# Fitting a nanobody to a charged patch on a clostridial kinase

The target, anhydro-N-acetylmuramic acid kinase from Clostridia, presents a site where a few hydrophobic side chains sit among acids, bases and polar loops. A binder must cover the greasy parts while accommodating the charges and hydrogen-bonding groups beside them.

Target sequence: MYPQMEILETQNCILRPITLDDVDDLYEYYSKPDVVKFLPIKVHKTPSDTTRFIKSFFINNYERGRIGHYAVLLKNQNKVIGNVGFNNISQNATNGEIGICLNPDFWGNNLAYELTEVLLQYGFNKLNLNYIYAITYNDNIYSKRYLEKLNFTHNNDFVKRFKNLNNKTVKCNKFVLYRNDYTK

Starting nanobody: EVQLVESGGGLVQAGDSLRLSCTASGRILYNDVVAWFRQAPGKEREFVSVILQKRRVTDYADSVRGRFSISADSAKNTVYLQMNSLKPEDTAVYYCAVGELTLSFRLDKPEEYDHWGQGTQVTVSS

Folding the sequences together gives this model.
Amino acid sequence: MYPQMEILETQNCILRPITLDDVDDLYEYYSKPDVVKFLPIKVHKTPSDTTRFIKSFFINNYERGRIGHYAVLLKNQNKVIGNVGFNNISQNATNGEIGICLNPDFWGNNLAYELTEVLLQYGFNKLNLNYIYAITYNDNIYSKRYLEKLNFTHNNDFVKRFKNLNNKTVKCNKFVLYRNDYTK
Amino acid sequence: EVQLVESGGGLVQAGDSLRLSCTASGRILYNDVVAWFRQAPGKEREFVSVILQKRRVTDYADSVRGRFSISADSAKNTVYLQMNSLKPEDTAVYYCAVGELTLSFRLDKPEEYDHWGQGTQVTVSS
């Protein structure tokens, strides 16, 4: 059990730490090209790819005592439909980057909004972060729109090279929400 | 007919441990939201802990986090509450409750739960 990974609850979802028992549910969406289109991740070709991903990017963070991503459980579904959480929290605990990945069968502005809102509440009110940010690909219009609805402000653009994607260069946008601008 | 039977309560001293059990008949706890609530004299029933076995979810009230641990044995249709480092403030009747997880279900709200045990008394002396 990872005590730093407190369960989070939204109106429609429960957020808990990701485990290896979640491999099949995560593989269902990480094997879809549309899901990884705007992520620096290769599509998963087998459940073994997903097992390695869970170990490397989720469980490893928990074992190091870090707050990371959660499995998303929709309350009326018996499966994990996505993962959300912090990609990083600064060493001095003043800011954090959030991320979201949802199974396409459950895409919709309301669910992403609901899940992001609970992360904002947790980050500002429990973790006392000064600001929270998200980085999205320039072409990811849906993510930019929902971040703007949550009062994130476009901060800057940059170009990033991803070694794991054959050195593909991607134009990225950084969106920031400061604690003083958070009203929920 | 659904019945929930709590056991394991008693009189103990501060710092001691107790293990409560909740065994169900007429309902399979593995599929349900199962929670412990407690009620001290003159107070409202308050949330203690919850388990969703099938979903691999456990949670705790802040007042007991780190001291209490919820677990289950699905073969026995039983949920347990291990209570360590007990304090006089933990004195209460402890109730087991079950509910069906639906959209908008609030894990820590007694009104969401549709069946309740009769309770077991825990008394912690100083």

Numbering is sequential along each chain rather than following an antibody scheme. All structures and binding effects here are computed predictions, and none has been measured.

Initially, the binder's CDR2 loop lies against target I7, I14, R16, the acidic pair D21 and D22, and the stretch from L73 to N78. CDR3 meets target E9, Q11, N12, I14 and L74 to N76. Mutations always refer to the binder, and each step is compared with the current lead, the best design so far.

## Step 1: R55K + L101I

Under R55K + L101I, interaction with the target is predicted to be favoured. In CDR2, lysine keeps arginine's hydrogen bonds to the target backbone at K75 and Q77, gives up the one at L74, and adds one to N78. Its compact ammonium group may suit this polar loop. In CDR3, I101 still touches target K75 but leaves I14. Either mutation could be responsible, and both enter the current lead.

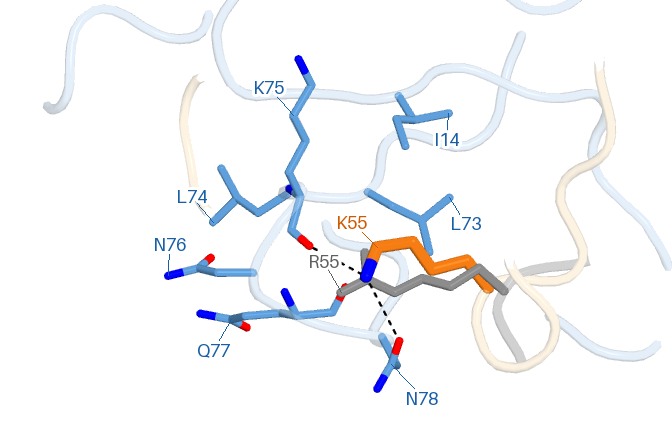
R55K beside target L73 to N78, with the old side chain gray, the new one orange and target residues blue. The close-ups each come from a single predicted structure, whose polar contacts are dashed; the text follows the consensus of the predictions, so the two can differ.

## Step 2: T58L + L103S

The predicted consequence of T58L + L103S is weakened binding. CDR2 position 58 only grazes target I7 with either side chain. In CDR3, the smaller serine keeps leucine's contact with target N76 but loses N12, and neighbouring S104 loses its hydrogen bonds to target Q11. A looser CDR3 is a possible explanation. Neither mutation is kept.

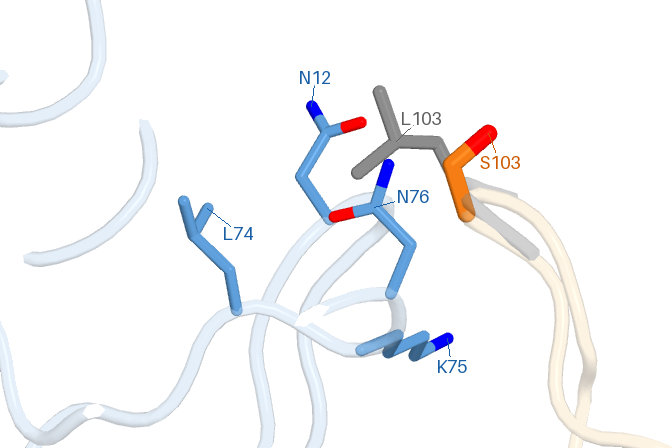
L103S near target N12, K75 and N76.

## Step 3: V34T + I101L + L103S + R106K

After V34T + I101L + L103S + R106K, the binder is predicted to bind more loosely. Position 34 in CDR1 makes no lasting contact. L101 regains target I14, and S103 trades packing for a hydrogen bond to target N76. However, K106 in CDR3 lacks arginine's salt bridge to target E9, and binder K55 loses its bonds to K75 and N78 while gaining one to L74. The cause cannot be isolated, and the lead stands.

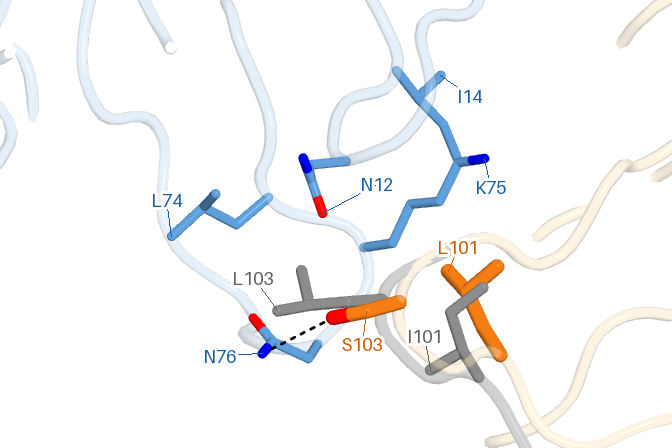
L103S and I101L with target N12, I14, K75 and N76.

## Step 4: S104N + F105W

Predicted affinity following S104N + F105W decreases sharply relative to the current lead. In the lead's CDR3, S104 hydrogen-bonds to target Q11 and the F105 backbone bonds to target K75. Both replacements are larger and may crowd this turn, but the variant has no reliable placement from which to check. It is dropped.

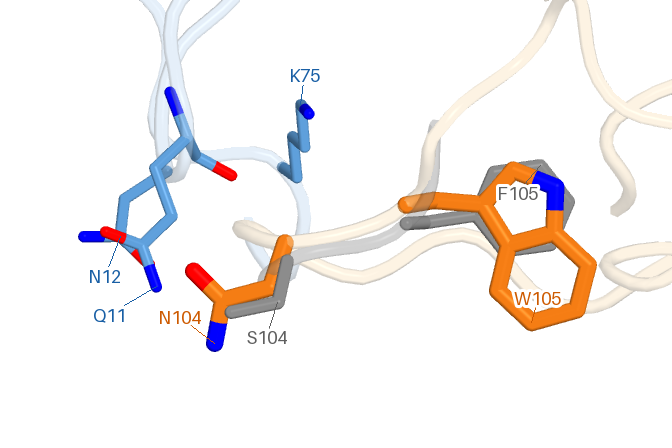
S104N + F105W laid onto the earlier design's pose, near target Q11, N12 and K75.

## Step 5: I28T + K55F + R106L + L107K

Under I28T + K55F + R106L + L107K, interaction is expected to be strongly disfavoured, with no dependable binding geometry. I28 in CDR1 has no steady contact to lose. Phenylalanine cannot supply K55's side-chain hydrogen bonds, leucine cannot replace R106's salt bridge to target E9, and L107K puts a charge where leucine covers target I14. Any of these could matter, and none is kept.

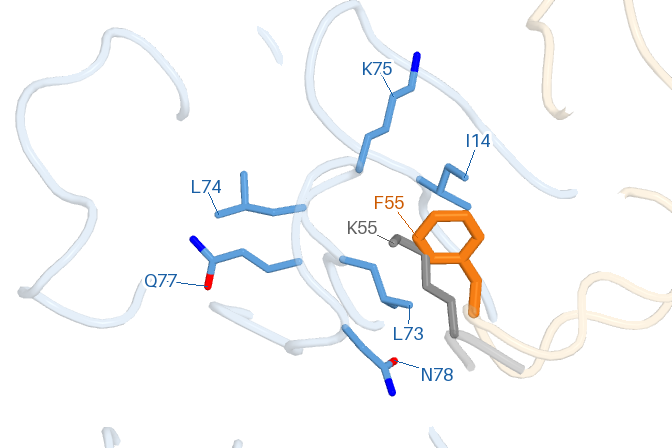
K55F beside target L73, K75, Q77 and N78.

## Step 6: D59G + R106K

The modelled consequence of D59G + R106K is strengthened binding. Glycine at CDR2 position 59 retains little of aspartate's contact with target I7, but removes an acid from beside that hydrophobic residue. K106 gives up the salt bridge to target E9, and also the closeness to the like-charged K75.

Elsewhere, binder R56 gains a backbone bond to target R16 and framework R65 reaches target P3, while S104 loses its bonds to Q11. Relief of awkwardly placed charge may explain the gain, although R106K was also in step 3's weaker design. Both mutations join the lead.

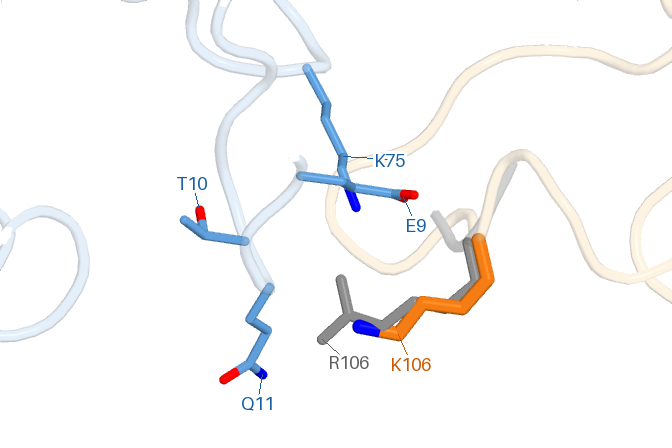
R106K near target E9, Q11 and K75.

## Step 7: L103S + E112D

After L103S + E112D, the binder is expected to bind about as before. S103 exchanges leucine's contacts with target N12 and N76 for a backbone hydrogen bond to Q11, and binder K55 shifts from target N78 toward the L74 backbone. CDR3 position 112 stays out of contact. Leucine 103 thus appears replaceable in this background, but the lead is unchanged.

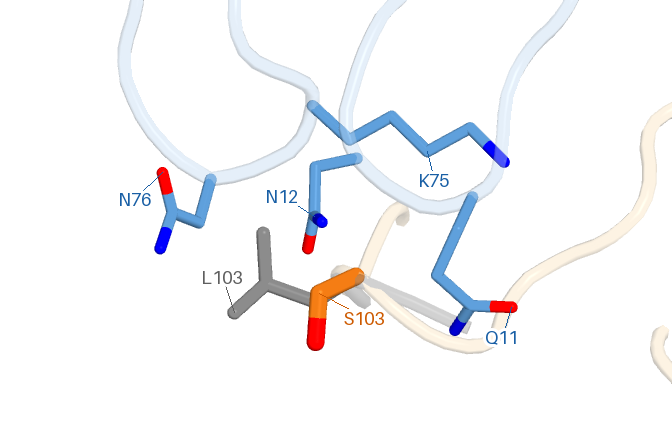
L103S with target Q11, N12 and N76.

## Step 8: K54R + L107K

Affinity following K54R + L107K is computed to fall steeply, and the binder finds no trustworthy position. K54R preserves the charge of a CDR2 residue resting against target N78. L107K is the more drastic change: although lysine might pair with target E9, it is a poor cover for hydrophobic I14. That makes it the likelier culprit, and the pair is rejected.

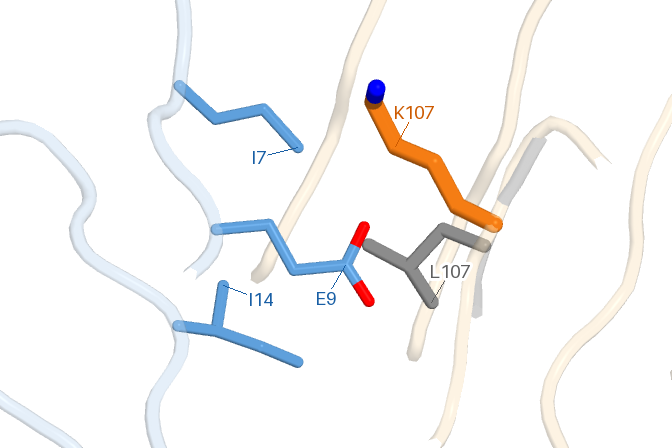
L107K laid onto the earlier design's pose, near target I7, E9 and I14.

## Step 9: G59S + L103V

Under G59S + L103V, interaction is predicted to be heavily disfavoured. S59 restores contact with target I7, and binder S104 recovers its bonds to Q11. Meanwhile, the shorter V103 keeps target N76 but loses N12, binder L52 leaves I14, and K55 moves from N78 to the L74 backbone. Step 7 tolerated similar losses at N12 and N78, so the contacts do not fully explain this drop. The lead stays.

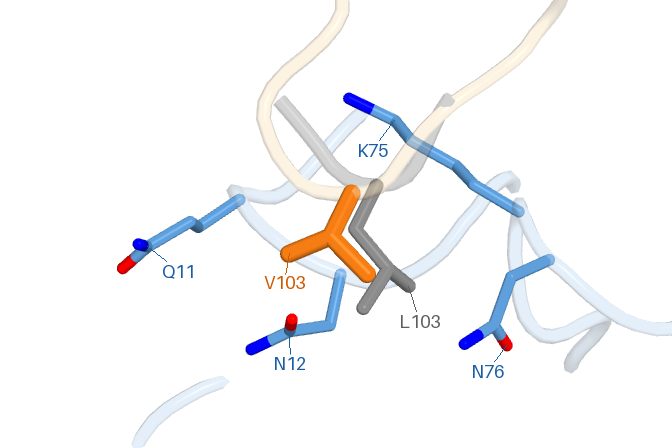
L103V beside target Q11, N12 and N76.

## Step 10: R56P + G59K + L103V + F105Y

The expected consequence of R56P + G59K + L103V + F105Y is greatly weakened binding, without a credible pose. In the lead, CDR2 residue R56 forms a salt bridge with target D22 and a backbone bond with R16. Proline removes the charge and constrains the backbone. The other mutations add charge beside target I7 and alter CDR3 at N12 and K75, so blame cannot be assigned. All are discarded.

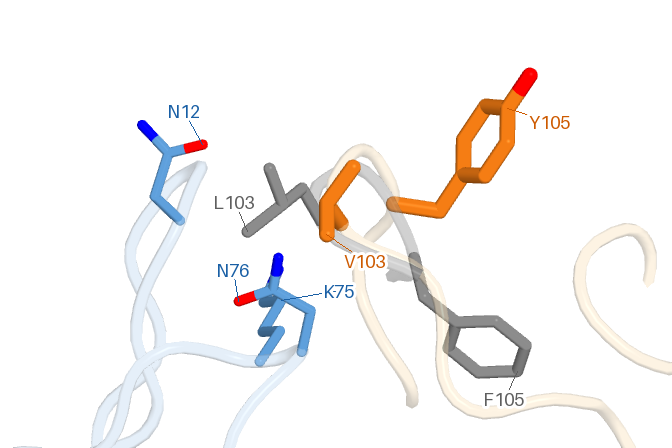
L103V and F105Y laid onto the earlier design's pose, near target N12, K75 and N76.

## Step 11: L103D + L107W

After L103D + L107W, the binder is predicted to bind far more loosely, and its placement is uncertain. Aspartate brings a charge to the contact with target N12 and N76. Tryptophan remains hydrophobic but may be too bulky for leucine's spot against target E9 and I14. The lead keeps both leucines.

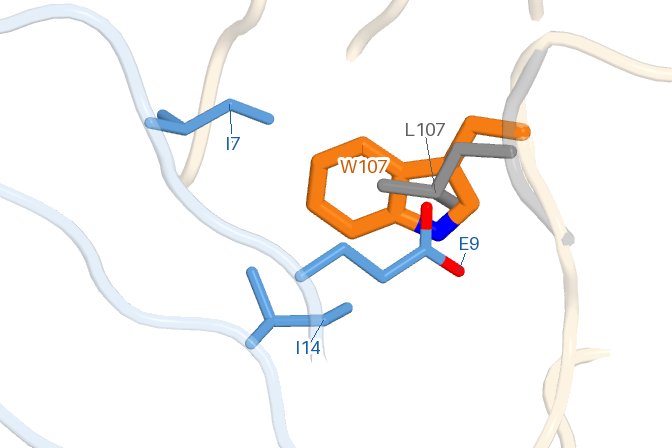
L107W laid onto the earlier design's pose, near target I7, E9 and I14.

## Step 12: K54T + K55W + V57W + S104N

Predicted affinity following K54T + K55W + V57W + S104N decreases greatly, and no convincing complex emerges. Tryptophans replace K55, which bonds to the target's polar loop, and V57, which nestles against target I7, I14 and R16. Crowding and lost hydrogen bonds are plausible causes, though the changes beside target N78 and Q11 may contribute. Nothing carries forward.

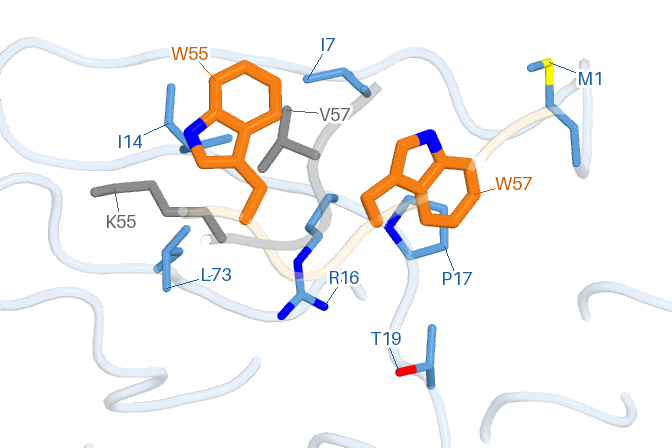
K55W and V57W with target I7, I14, R16 and L73.

## Step 13: L52G + K55H + L103Y + K106R

Under L52G + K55H + L103Y + K106R, interaction is computed to be strongly disfavoured. The binder adopts a different pose, with Y103 against target I100, W107 and Y146, and R106 against target Y113 near the like-charged K149. In CDR2, G52 loses target I14 and H55 merely brushes target D34. The new contacts apparently fail to compensate for the original ones, and the lead holds.

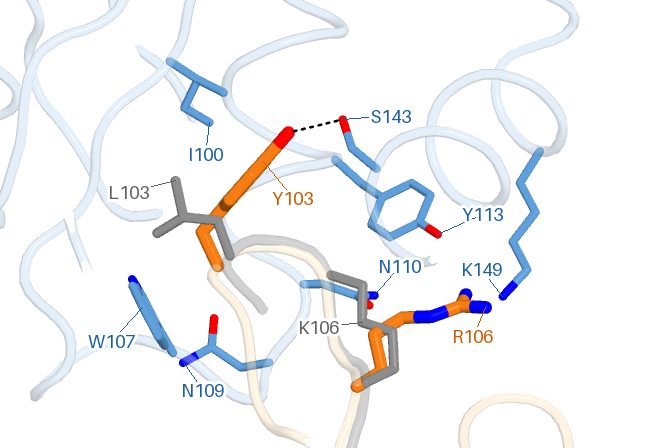
L103Y and K106R near target I100, W107, Y113 and K149, with the old binder laid onto the new pose.

## Step 14: L103G + L107K

The predicted consequence of L103G + L107K is much weaker binding, with no reliable pose. Glycine removes the side chain touching target N12 and N76 and makes CDR3 more flexible, while lysine again replaces the leucine over target I14. The shared L107K may explain the resemblance to step 8. The variant is set aside.

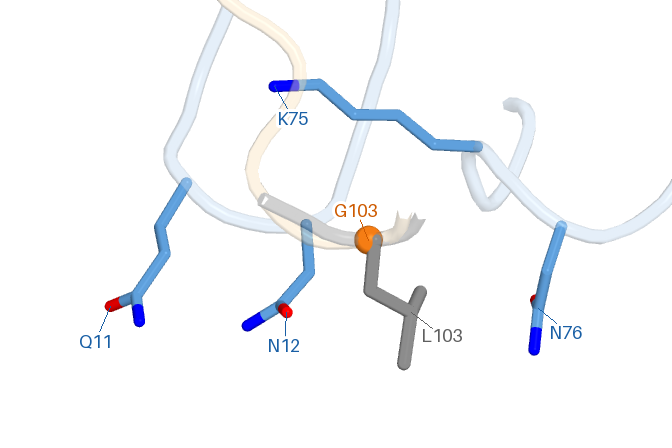
L103G laid onto the earlier design's pose, near target Q11, N12 and N76.

## Step 15: L103F + F105P

After L103F + F105P, the binder is expected to bind much more loosely and cannot be placed with confidence. Phenylalanine adds bulk beside target N12 and N76. Proline lacks an amide hydrogen and restricts the backbone, which could disrupt the bond from position 105 to target K75. Neither is adopted.

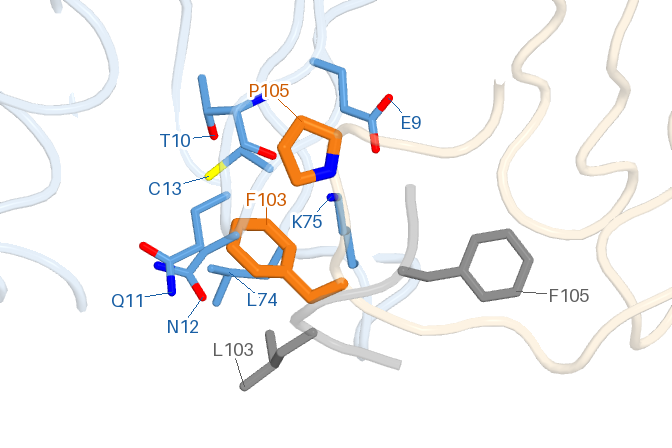
L103F + F105P laid onto the earlier design's pose, near target Q11, N12 and K75.

## Step 16: L103E + L107K

Modelled affinity following L103E + L107K drops far below that of the current lead, and the pose is unresolved. The leucines touching target N12 and N76, and E9 and I14, both become charged, and burying either charge could be costly. Since L107K accompanies a large loss with every set of partners, this says little about glutamate itself. The lead is retained.

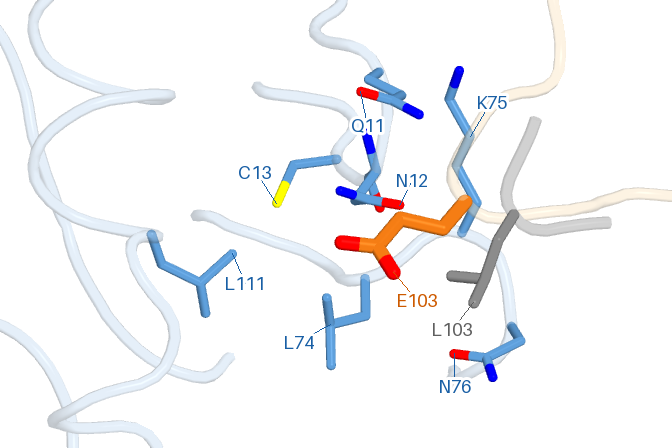
L103E laid onto the earlier design's pose, near target N12, K75 and N76.

## Step 17: I28T + T58L + D108G + E112D

Under I28T + T58L + D108G + E112D, interaction is predicted to be favoured. Positions 28 and 112 remain out of contact, and L58, like threonine, only skims target I7. In CDR3, D108 sat near target E9, so glycine removes a likely repulsion between acids. This is the clearest explanation, though D108G is never tested alone. All four mutations enter the lead.

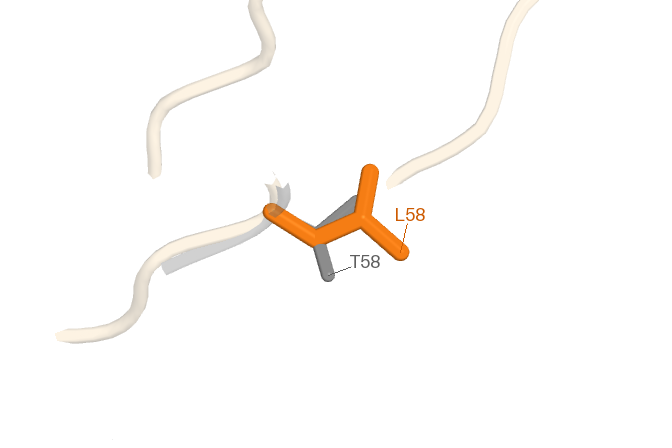
T58L, with no target residue close enough to be drawn.

## The resulting design

The step 17 design is the best overall and is predicted to bind far better than the start, with a confidently modelled interface. It carries I28T + R55K + T58L + D59G + L101I + R106K + D108G + E112D.

Final nanobody: EVQLVESGGGLVQAGDSLRLSCTASGRTLYNDVVAWFRQAPGKEREFVSVILQKKRVLGYADSVRGRFSISADSAKNTVYLQMNSLKPEDTAVYYCAVGEITLSFKLGKPEDYDHWGQGTQVTVSS

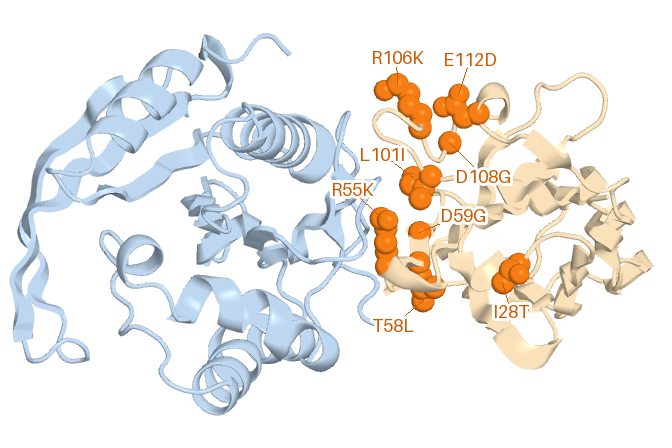
The final complex, with the target pale blue, the binder pale orange and side chains that differ from the start as orange spheres.

## What this target wants

The predictions favour modest aliphatic side chains at binder positions 52, 57 and 107, covering target I14 and, through V57, I7. They favour lysine at 55, hydrogen-bonding to target K75, Q77 and N78, and a CDR3 whose backbone meets K75 and E9. Leucine suits 103, although serine can be tolerated. Around this core, binder K54 touches target N78, R56 touches D21 and I101 touches K75, while framework D62 and R65 pair with target K126 and E6.

Designs fare better in the predictions with glycine replacing the acids at 59 and 108, and the R106 salt bridge and S104 hydrogen bonds appear dispensable. The changes to avoid are lysine or tryptophan at 107, aromatic rings at 55, tryptophan at 57, and prolines at 56 or 105. Each was tested only alongside other mutations, so these warnings remain inferences.